Let's begin with the starting design, a helical minibinder of 68 residues. It sat with its third helix against the strands and loops of a bacterial DNA-binding protein of the MmcQ/YjbR family. Every structure and binding outcome here came from computation, and none was measured.

The target: MTLESLRKFCKKLPHVTEDVKWGNDLCFLIGGKMFAVASLDPTEGHAVAFKCTPEEFASLIEVEGIIPAPYMARNHWVLLERFDALRDAEIEAQVRKSYGLVKAKLTKRALMELEAPAKRGGAETRRRSTKKNKQSKAR

The starting binder: MSEEEELEEIARRAKERGEDFTIEEIRDFLRDMRENGGSIQLIFLQMMIEENPEDLIELLRRFRRRRQ

The predicted pose of the binder on its target:
Amino acid sequence: MTLESLRKFCKKLPHVTEDVKWGNDLCFLIGGKMFAVASLDPTEGHAVAFKCTPEEFASLIEVEGIIPAPYMARNHWVLLERFDALRDAEIEAQVRKSYGLVKAKLTKRALMELEAPAKRGGAETRRRSTKKNKQSKAR
Amino acid sequence: MSEEEELEEIARRAKERGEDFTIEEIRDFLRDMRENGGSIQLIFLQMMIEENPEDLIELLRRFRRRRQ
């Protein structure tokens, strides 16, 4: 996996934003909260970090090239020292899970702000789109 | 968030817990962390501000003791 392929993957997730922190790290956020962090500088000995379930955290930290994230181990974050510590599909699966774990902890207001405004479809809105046109033309 | 906004947030969190760290002390702390563990340490510290603020304050207290 490369930084660019990770970035492309994360952009497919709903409402994801990016930010570069401290000049060296690309952060992926949902609702203003980080769910994955990737290094822009490969010489610093880290590739990507993400949040895990408790069970997967326990398993992943036993893998060569994966360590508990400094200061965030009790929150079940891991740090991959290299992108090849896992297969590409495994990294993608874990990052998607991290996204879900972080999104689930957003406040109800933050979550509503991401998914609002409510442009909802319903059975009646599945009728002809000319329903909107009729409304504007009748004026 | 800018680095200055981060420093101010750390100072505010510490003040809420009875600790009065100057912006300069906090900047020195962050520089020390970056030099010893790379910029990723600052990212995890930012997460710690929200998730584990008591741990952050203890790290700051240890740093102050080494410097004072």
């Amino acid at each position: 996996m490369t930084l660019e392929s990770l970035r492309k993957f994360c952009k497919k997730l709903p409402h994801v934003t990016e930010d570069v922190k401290w000049g060296n790290d690309l952060c992926f956020l949902i609702g203003g909260k980080m769910f994955a962090v990737a290094s822009l500088d490969p010489t610093e000995g880290h590739a990507v970090a993400f949040k895990c379930t408790p069970e997967e955290f326990a398993s992943l930290i036993e893998v060569e090239g994966i360590i508990p994230a400094p200061y965030m181990a009790r929150n079940h974050w891991v740090l991959l020292e290299r992108f090849d510590a896992l297969r590409d599909a495994e990294i993608e699966a874990q990052v998607r899970k991290s996204y879900g774990l972080v999104k689930a902890k957003l406040t109800k207001r933050a979550l509503m702000e991401l998914e609002a405004p409510a442009k909802r479809g319903g059975a009646e809105t599945r009728r002809r789109s000319t329903k909107k046109n009729k409304q504007s033309k009748a004026r | 968030m800018s680095e200055e906004e981060e420093l101010e947030e750390i100072a505010r969190r510490a003040k809420e817990r009875g600790e009065d760290f100057t912006i300069e002390e906090i900047r020195d702390f962050l520089r020390d962390m970056r030099e010893n563990g790379g910029s990723i340490q600052l990212i995890f510290l930012q997460m710690m501000i929200e998730e584990n603020p008591e741990d952050l304050i203890e790290l700051l207290r240890r740093f102050r003791r080494r410097r004072q």

Along that third helix, Ile40, Ile43, Phe44 and Met47 covered a largely hydrophobic target surface that included Met34, Val37, Met72 and Trp77. Two aromatic residues in the target's loops, Trp22 and Tyr71, offered further packing, and the binder's Asp55 formed a salt bridge with target Arg74. Each trial mutated the binder, working from the best design so far.

## Trial 1: position 42

Leu42→Tyr ranked lower than the starting design. Both side chains lay against the target's Trp22, so the larger ring found no new partner. The contacts alone did not explain the drop.

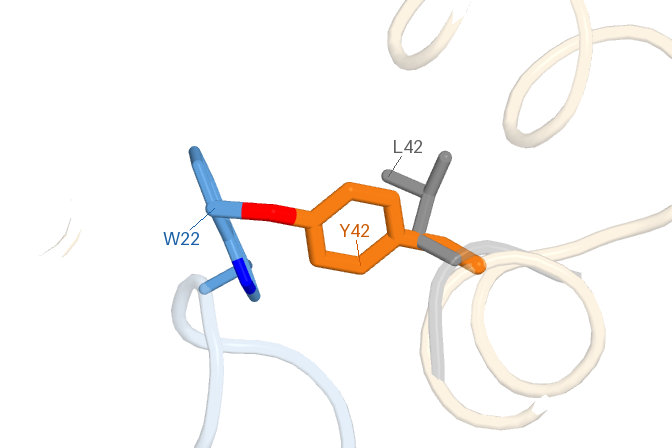
Leu42→Tyr beside target Trp22, with the old side chain gray, the new one orange and target residues blue. Each close-up shows one of several predicted models, with close polar atoms joined by dashes; the text counts only contacts that most of the models share.

## Trial 2: position 39

Ser39→Lys reduced predicted binding. The serine had hydrogen-bonded to the target's Asp25 and Glu44. You might expect lysine to suit those acids, but it merely rested against target Asn24 and Glu44. A small hydroxyl probably fitted this spot better than a long, charged chain.

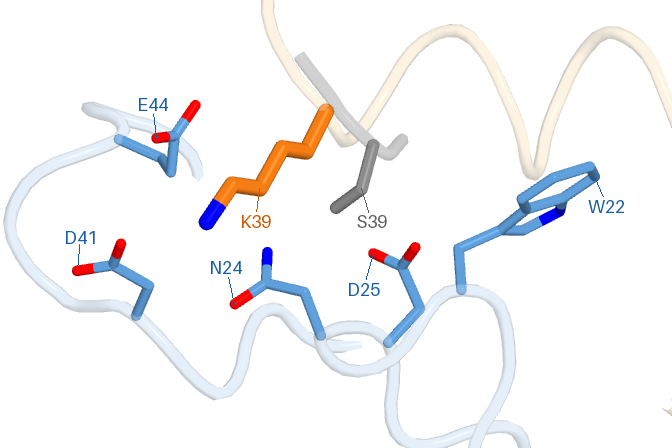
Ser39→Lys with target Asn24, Asp25 and Glu44.

## Trial 3: position 45

Leu45→Ile ranked higher and became the best design so far. Neither residue held a steady contact with the target, so the effect may have been indirect. Elsewhere, binder Asn52 gained a hydrogen bond to the backbone of target Tyr71, though some packing on target Val37 and Arg74 disappeared.

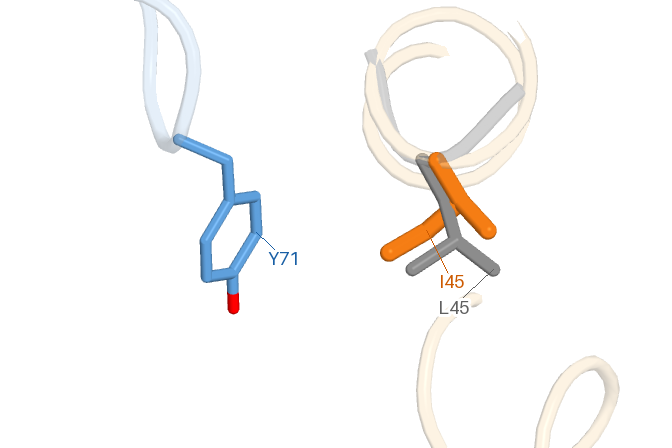
Leu45→Ile with target Tyr71.

## Trial 4: positions 42 and 43

With Leu42→Met/Ile43→Leu, predicted binding was sharply reduced. Position 42 still met the target's Trp22, while position 43 kept its partners and added target Trp22 and Cys27. Notice that touching more residues did not mean a better design. Side-chain shape may have mattered, but we cannot tell which mutation was responsible.

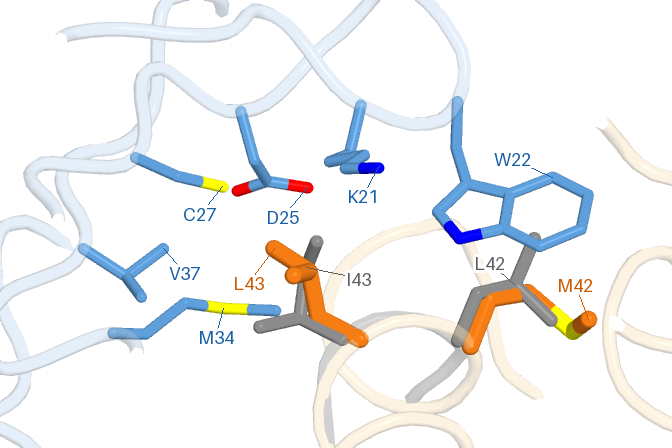
Leu42→Met/Ile43→Leu among target Trp22, Cys27, Met34 and Val37.

## Trial 5: position 44

Phe44→Ile ranked lower. The phenyl ring had reached the target's Ala49, Ala69, Pro70 and Met72, whereas isoleucine met only Pro70 and Tyr71. The shorter, branched side chain apparently left a hydrophobic pocket underfilled.

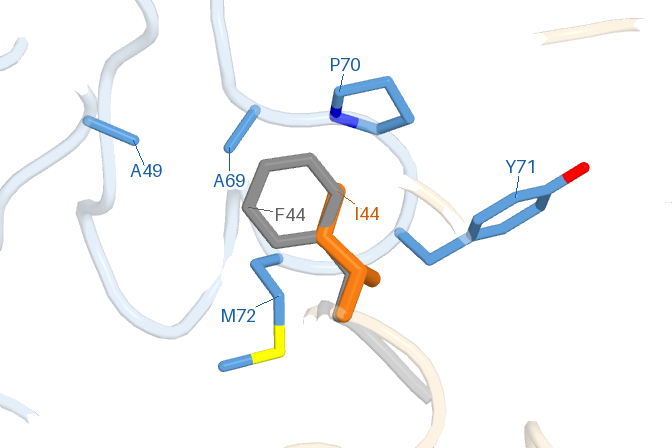
Phe44→Ile with target Ala49, Ala69, Pro70, Tyr71 and Met72.

## Trial 6: positions 55 and 59

Asp55→Leu/Leu59→Phe, in the fourth helix, ranked far lower. Position 59 stayed against the target's Tyr71, but leucine could not replace the salt bridge to target Arg74, and binder Asn52 lost its bond to the Tyr71 backbone. Those polar losses were a plausible cause, although neither mutation was tried alone.

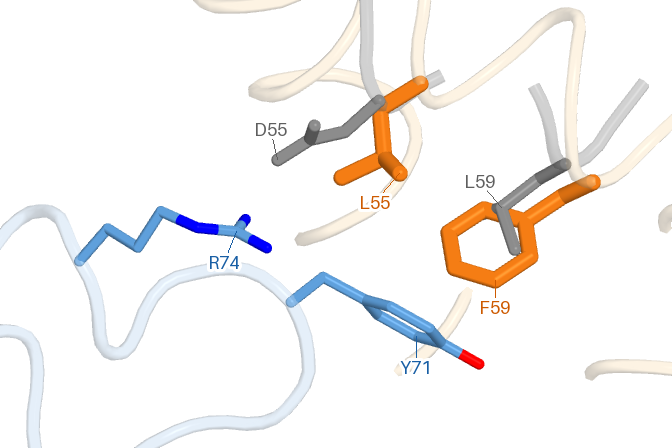
Asp55→Leu/Leu59→Phe beside target Tyr71 and Arg74.

## Trial 7: position 47

Met47→Tyr reduced predicted binding. Tyrosine kept methionine's target partners, Met34, Met72 and Trp77, and even hydrogen-bonded to Trp77. But look at its binder neighbours: Phe44 lost target Ala49, Gln46 lost target Met34, and Glu51 lost target Met72. The rigid ring may have disturbed the surrounding fit.

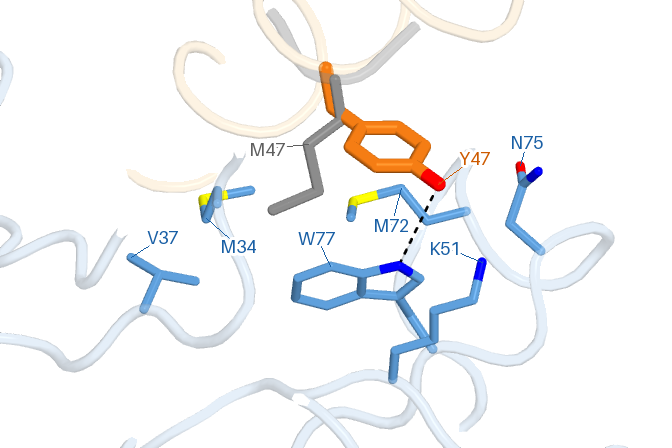
Met47→Tyr among target Met34, Met72, Asn75 and Trp77.

## Trial 8: position 51

Glu51→Gln left predicted binding essentially unchanged and was not kept. Glutamine preserved the packing against target Met72 but gave up a salt bridge to target Lys105, which suggested that this charge pair contributed little.

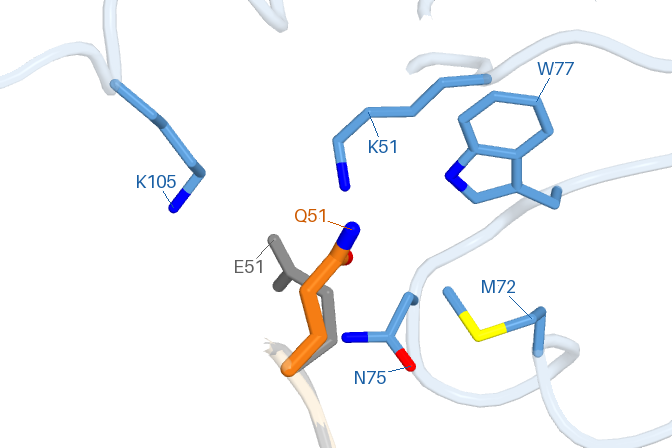
Glu51→Gln with target Met72 and Lys105.

## Trial 9: position 44

Phe44→Tyr ranked lower. Like isoleucine before it, tyrosine touched the target's Pro70 and Tyr71 and lost Ala49, Ala69 and Met72. The pocket seemed to favor a ring of phenylalanine's reach with no polar hydroxyl at its tip.

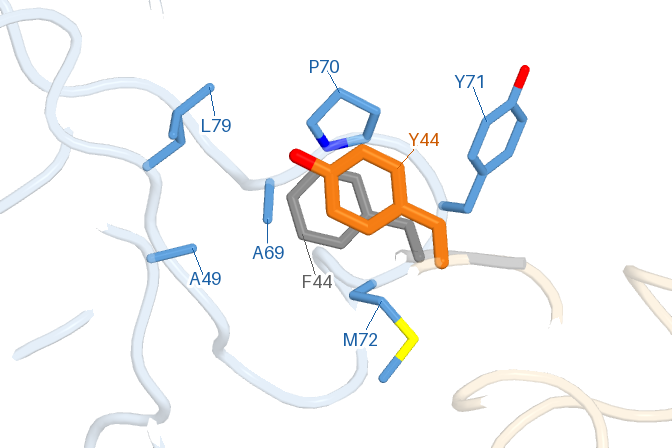
Phe44→Tyr with target Ala49, Ala69, Pro70, Tyr71 and Met72.

## Trial 10: position 41

Gln41→Tyr improved predicted binding and joined Ile45 in the best design so far. Glutamine had only grazed the target's Pro70 and Tyr71, while tyrosine packed against both, presumably because its flat face suited their rings. Binder Ile40 also regained target Val37, and the backbone of binder Gly37 hydrogen-bonded to target His46.

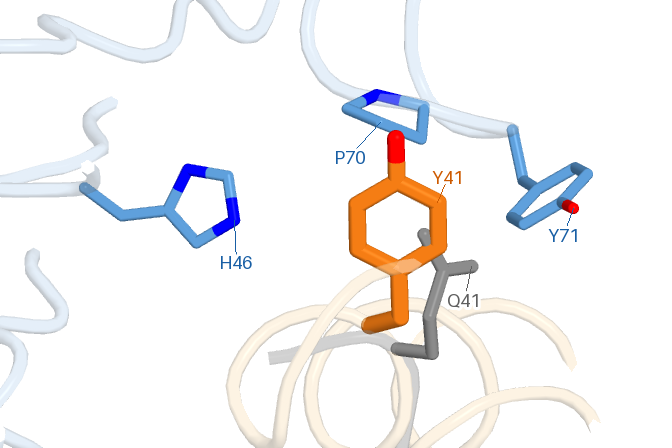
Gln41→Tyr beside target His46, Pro70 and Tyr71.

## Trial 11: positions 48 and 50

Met48→Leu/Glu50→His ranked about the same and was left behind. Leucine held on to the target's Tyr71 and added Met72. Glutamate had only brushed target Lys33, and histidine found no lasting partner, so there was probably little to lose at position 50.

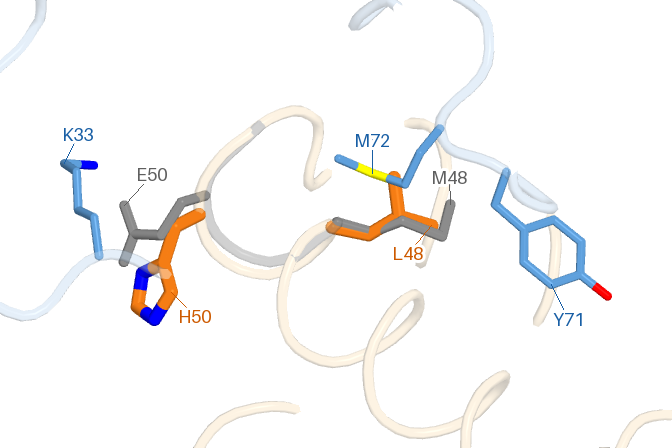
Met48→Leu/Glu50→His with target Lys33, Tyr71 and Met72.

## Trial 12: positions 6 and 47

After Glu6→Lys/Met47→Leu, predicted binding was reduced. Position 6 still touched the target's Trp22, and position 47 still touched its Met34, Met72 and Trp77, leaving no obvious explanation. Either the reversed charge or the loss of methionine's flexible shape could have mattered.

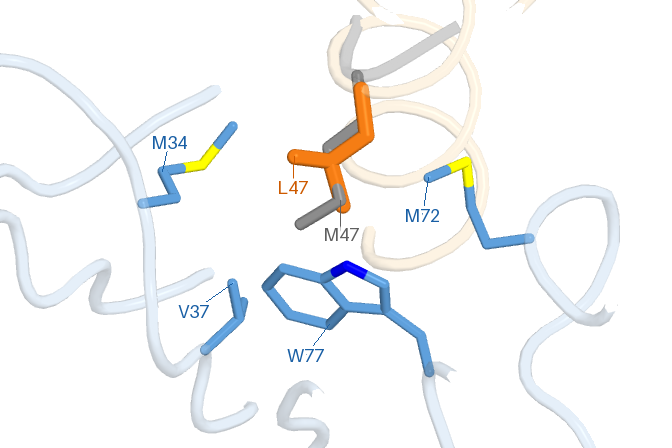
Met47→Leu among target Met34, Val37, Met72 and Trp77.

## Trial 13: positions 33 and 37

Met33→Phe/Gly37→Arg, in the second helix, ranked lower. Phenylalanine leaned on the target's Tyr71 as methionine had. Arginine hydrogen-bonded to that same tyrosine, but glycine's backbone bond to target His46 vanished, as did a contact that binder Ile45 had by then made with Tyr71. Crowding around that ring was one possible cause.

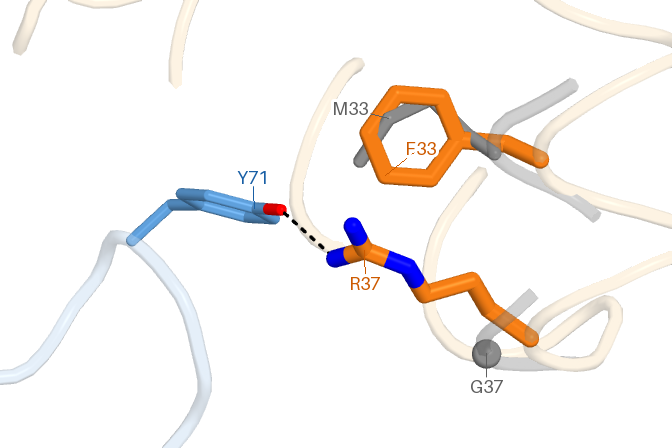
Met33→Phe/Gly37→Arg beside target Tyr71.

## Trial 14: positions 34 and 41

Arg34→His/Tyr41→Gln left predicted binding about unchanged, so Arg34 and Tyr41 stayed. Histidine lost arginine's hydrogen bond to the backbone of target Trp22, and glutamine again only skimmed target Pro70 and Tyr71. The contacts did not explain why these losses were tolerated, which should make us wary of calling Tyr41 essential.

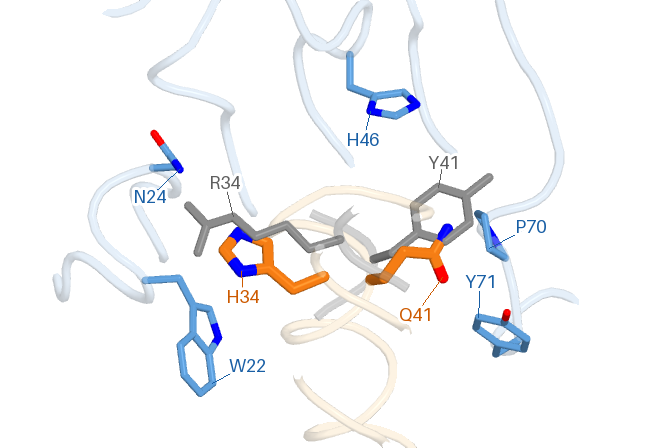
Arg34→His/Tyr41→Gln with target Trp22, His46, Pro70 and Tyr71.

## Trial 15: positions 33 and 40

Met33→Lys/Ile40→Met ranked higher, and both mutations were carried forward. Lysine scarcely reached the target's Tyr71, where methionine had packed. Position 40 lost a backbone hydrogen bond to target Asp25, but kept the target's Val37 and His46 and extended to its Ala38 and Ser39. Binder Tyr41 now met His46 as well. The longer reach of Met40 was a plausible source of the gain, though no variant isolated it.

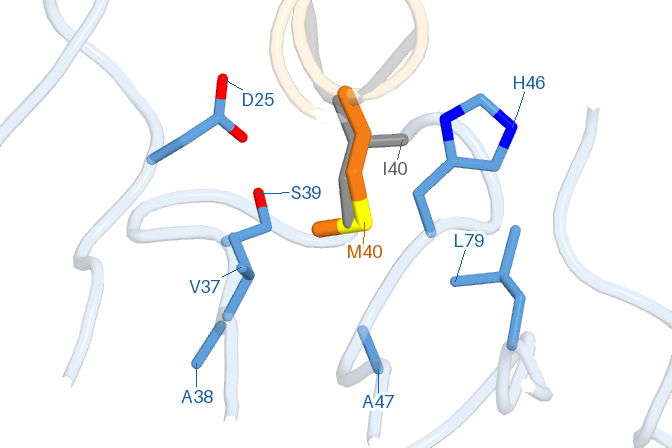
Ile40→Met among target Asp25, Val37, Ala38, Ser39 and His46.

## Trial 16: positions 6 and 47

Glu6→Lys/Met47→Ser greatly reduced predicted binding. The small, polar serine retained only target Met72, losing Met34 and Trp77. Lys6 rested on target Trp22 but brought its positive charge close to target Lys21. Lost hydrophobic packing and charge repulsion may both have contributed.

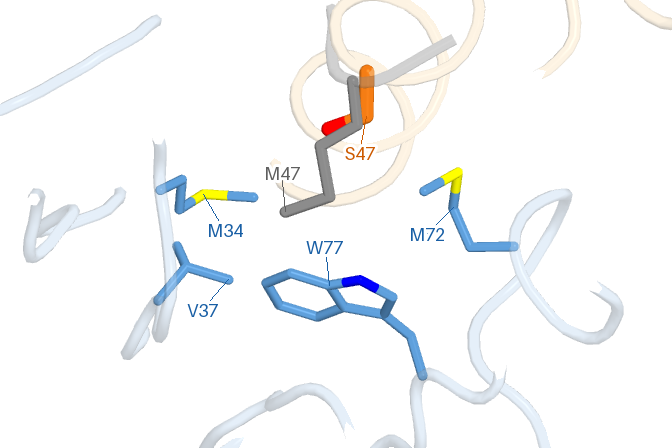
Met47→Ser with target Met34, Val37, Met72 and Trp77.

## Trial 17: positions 41 and 55

Tyr41→Phe/Asp55→Pro ranked far lower. Phenylalanine kept the target's His46, Pro70 and Tyr71. Proline, however, gave up the salt bridge to target Arg74, and binder Asn52 lost its hydrogen bonds to target Tyr71 and Asn75. This echoed trial 6 and pointed toward Asp55, although a second mutation again clouded the comparison, and proline may also have altered the backbone.

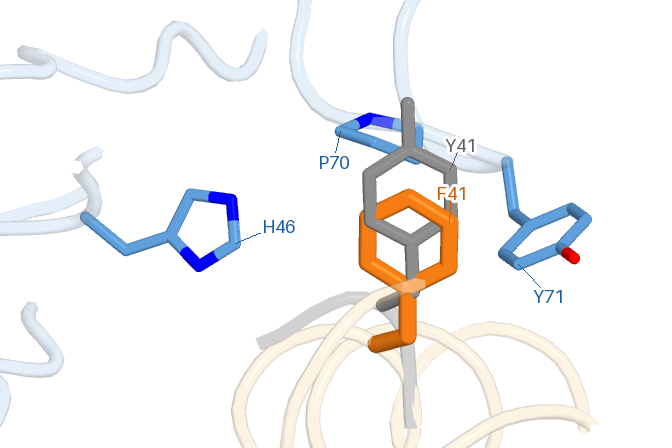
Tyr41→Phe beside target His46, Pro70 and Tyr71.

## What the predictions favored

The best design overall came from trial 15. It carried Met33→Lys/Ile40→Met/Gln41→Tyr/Leu45→Ile, ranked far higher than the start, and had a confidently predicted interface.

Its sequence: MSEEEELEEIARRAKERGEDFTIEEIRDFLRDKRENGGSMYLIFIQMMIEENPEDLIELLRRFRRRRQ

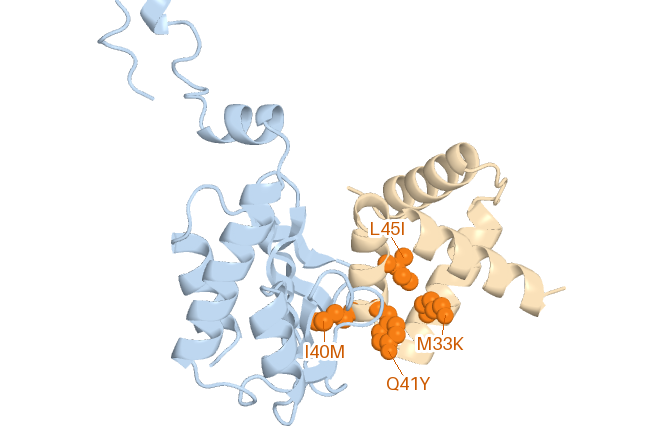
The final complex, with the target pale blue, the binder pale orange and the side chains that differ from the start as orange spheres.

So what did this target want from a binder? The predictions favored a helix with a closely fitted hydrophobic face, carried by positions 40, 43, 44 and 47. They preferred phenylalanine at 44, reaching the target's Ala49 and Ala69, and flexible methionine at 47, spanning its Met34, Met72 and Trp77. Methionine at 40 and isoleucine at 43 also looked suitable, on the evidence of paired mutations only. Alongside that face, tyrosine at 41 and isoleucine at 45 each improved predicted binding when introduced alone.

At the edges, the predictions favored particular polar links: a small hydrogen-bonding serine at 39 and, less certainly, aspartate at 55 facing target Arg74, with binder Asn52 bonded nearby. Positions 48, 50 and 51 appeared more forgiving. The changes to avoid, as modelled, were lysine at 39, tyrosine at 42, 44 or 47, a shorter side chain at 44, and combinations that shrank Met47 or removed the charge at 55.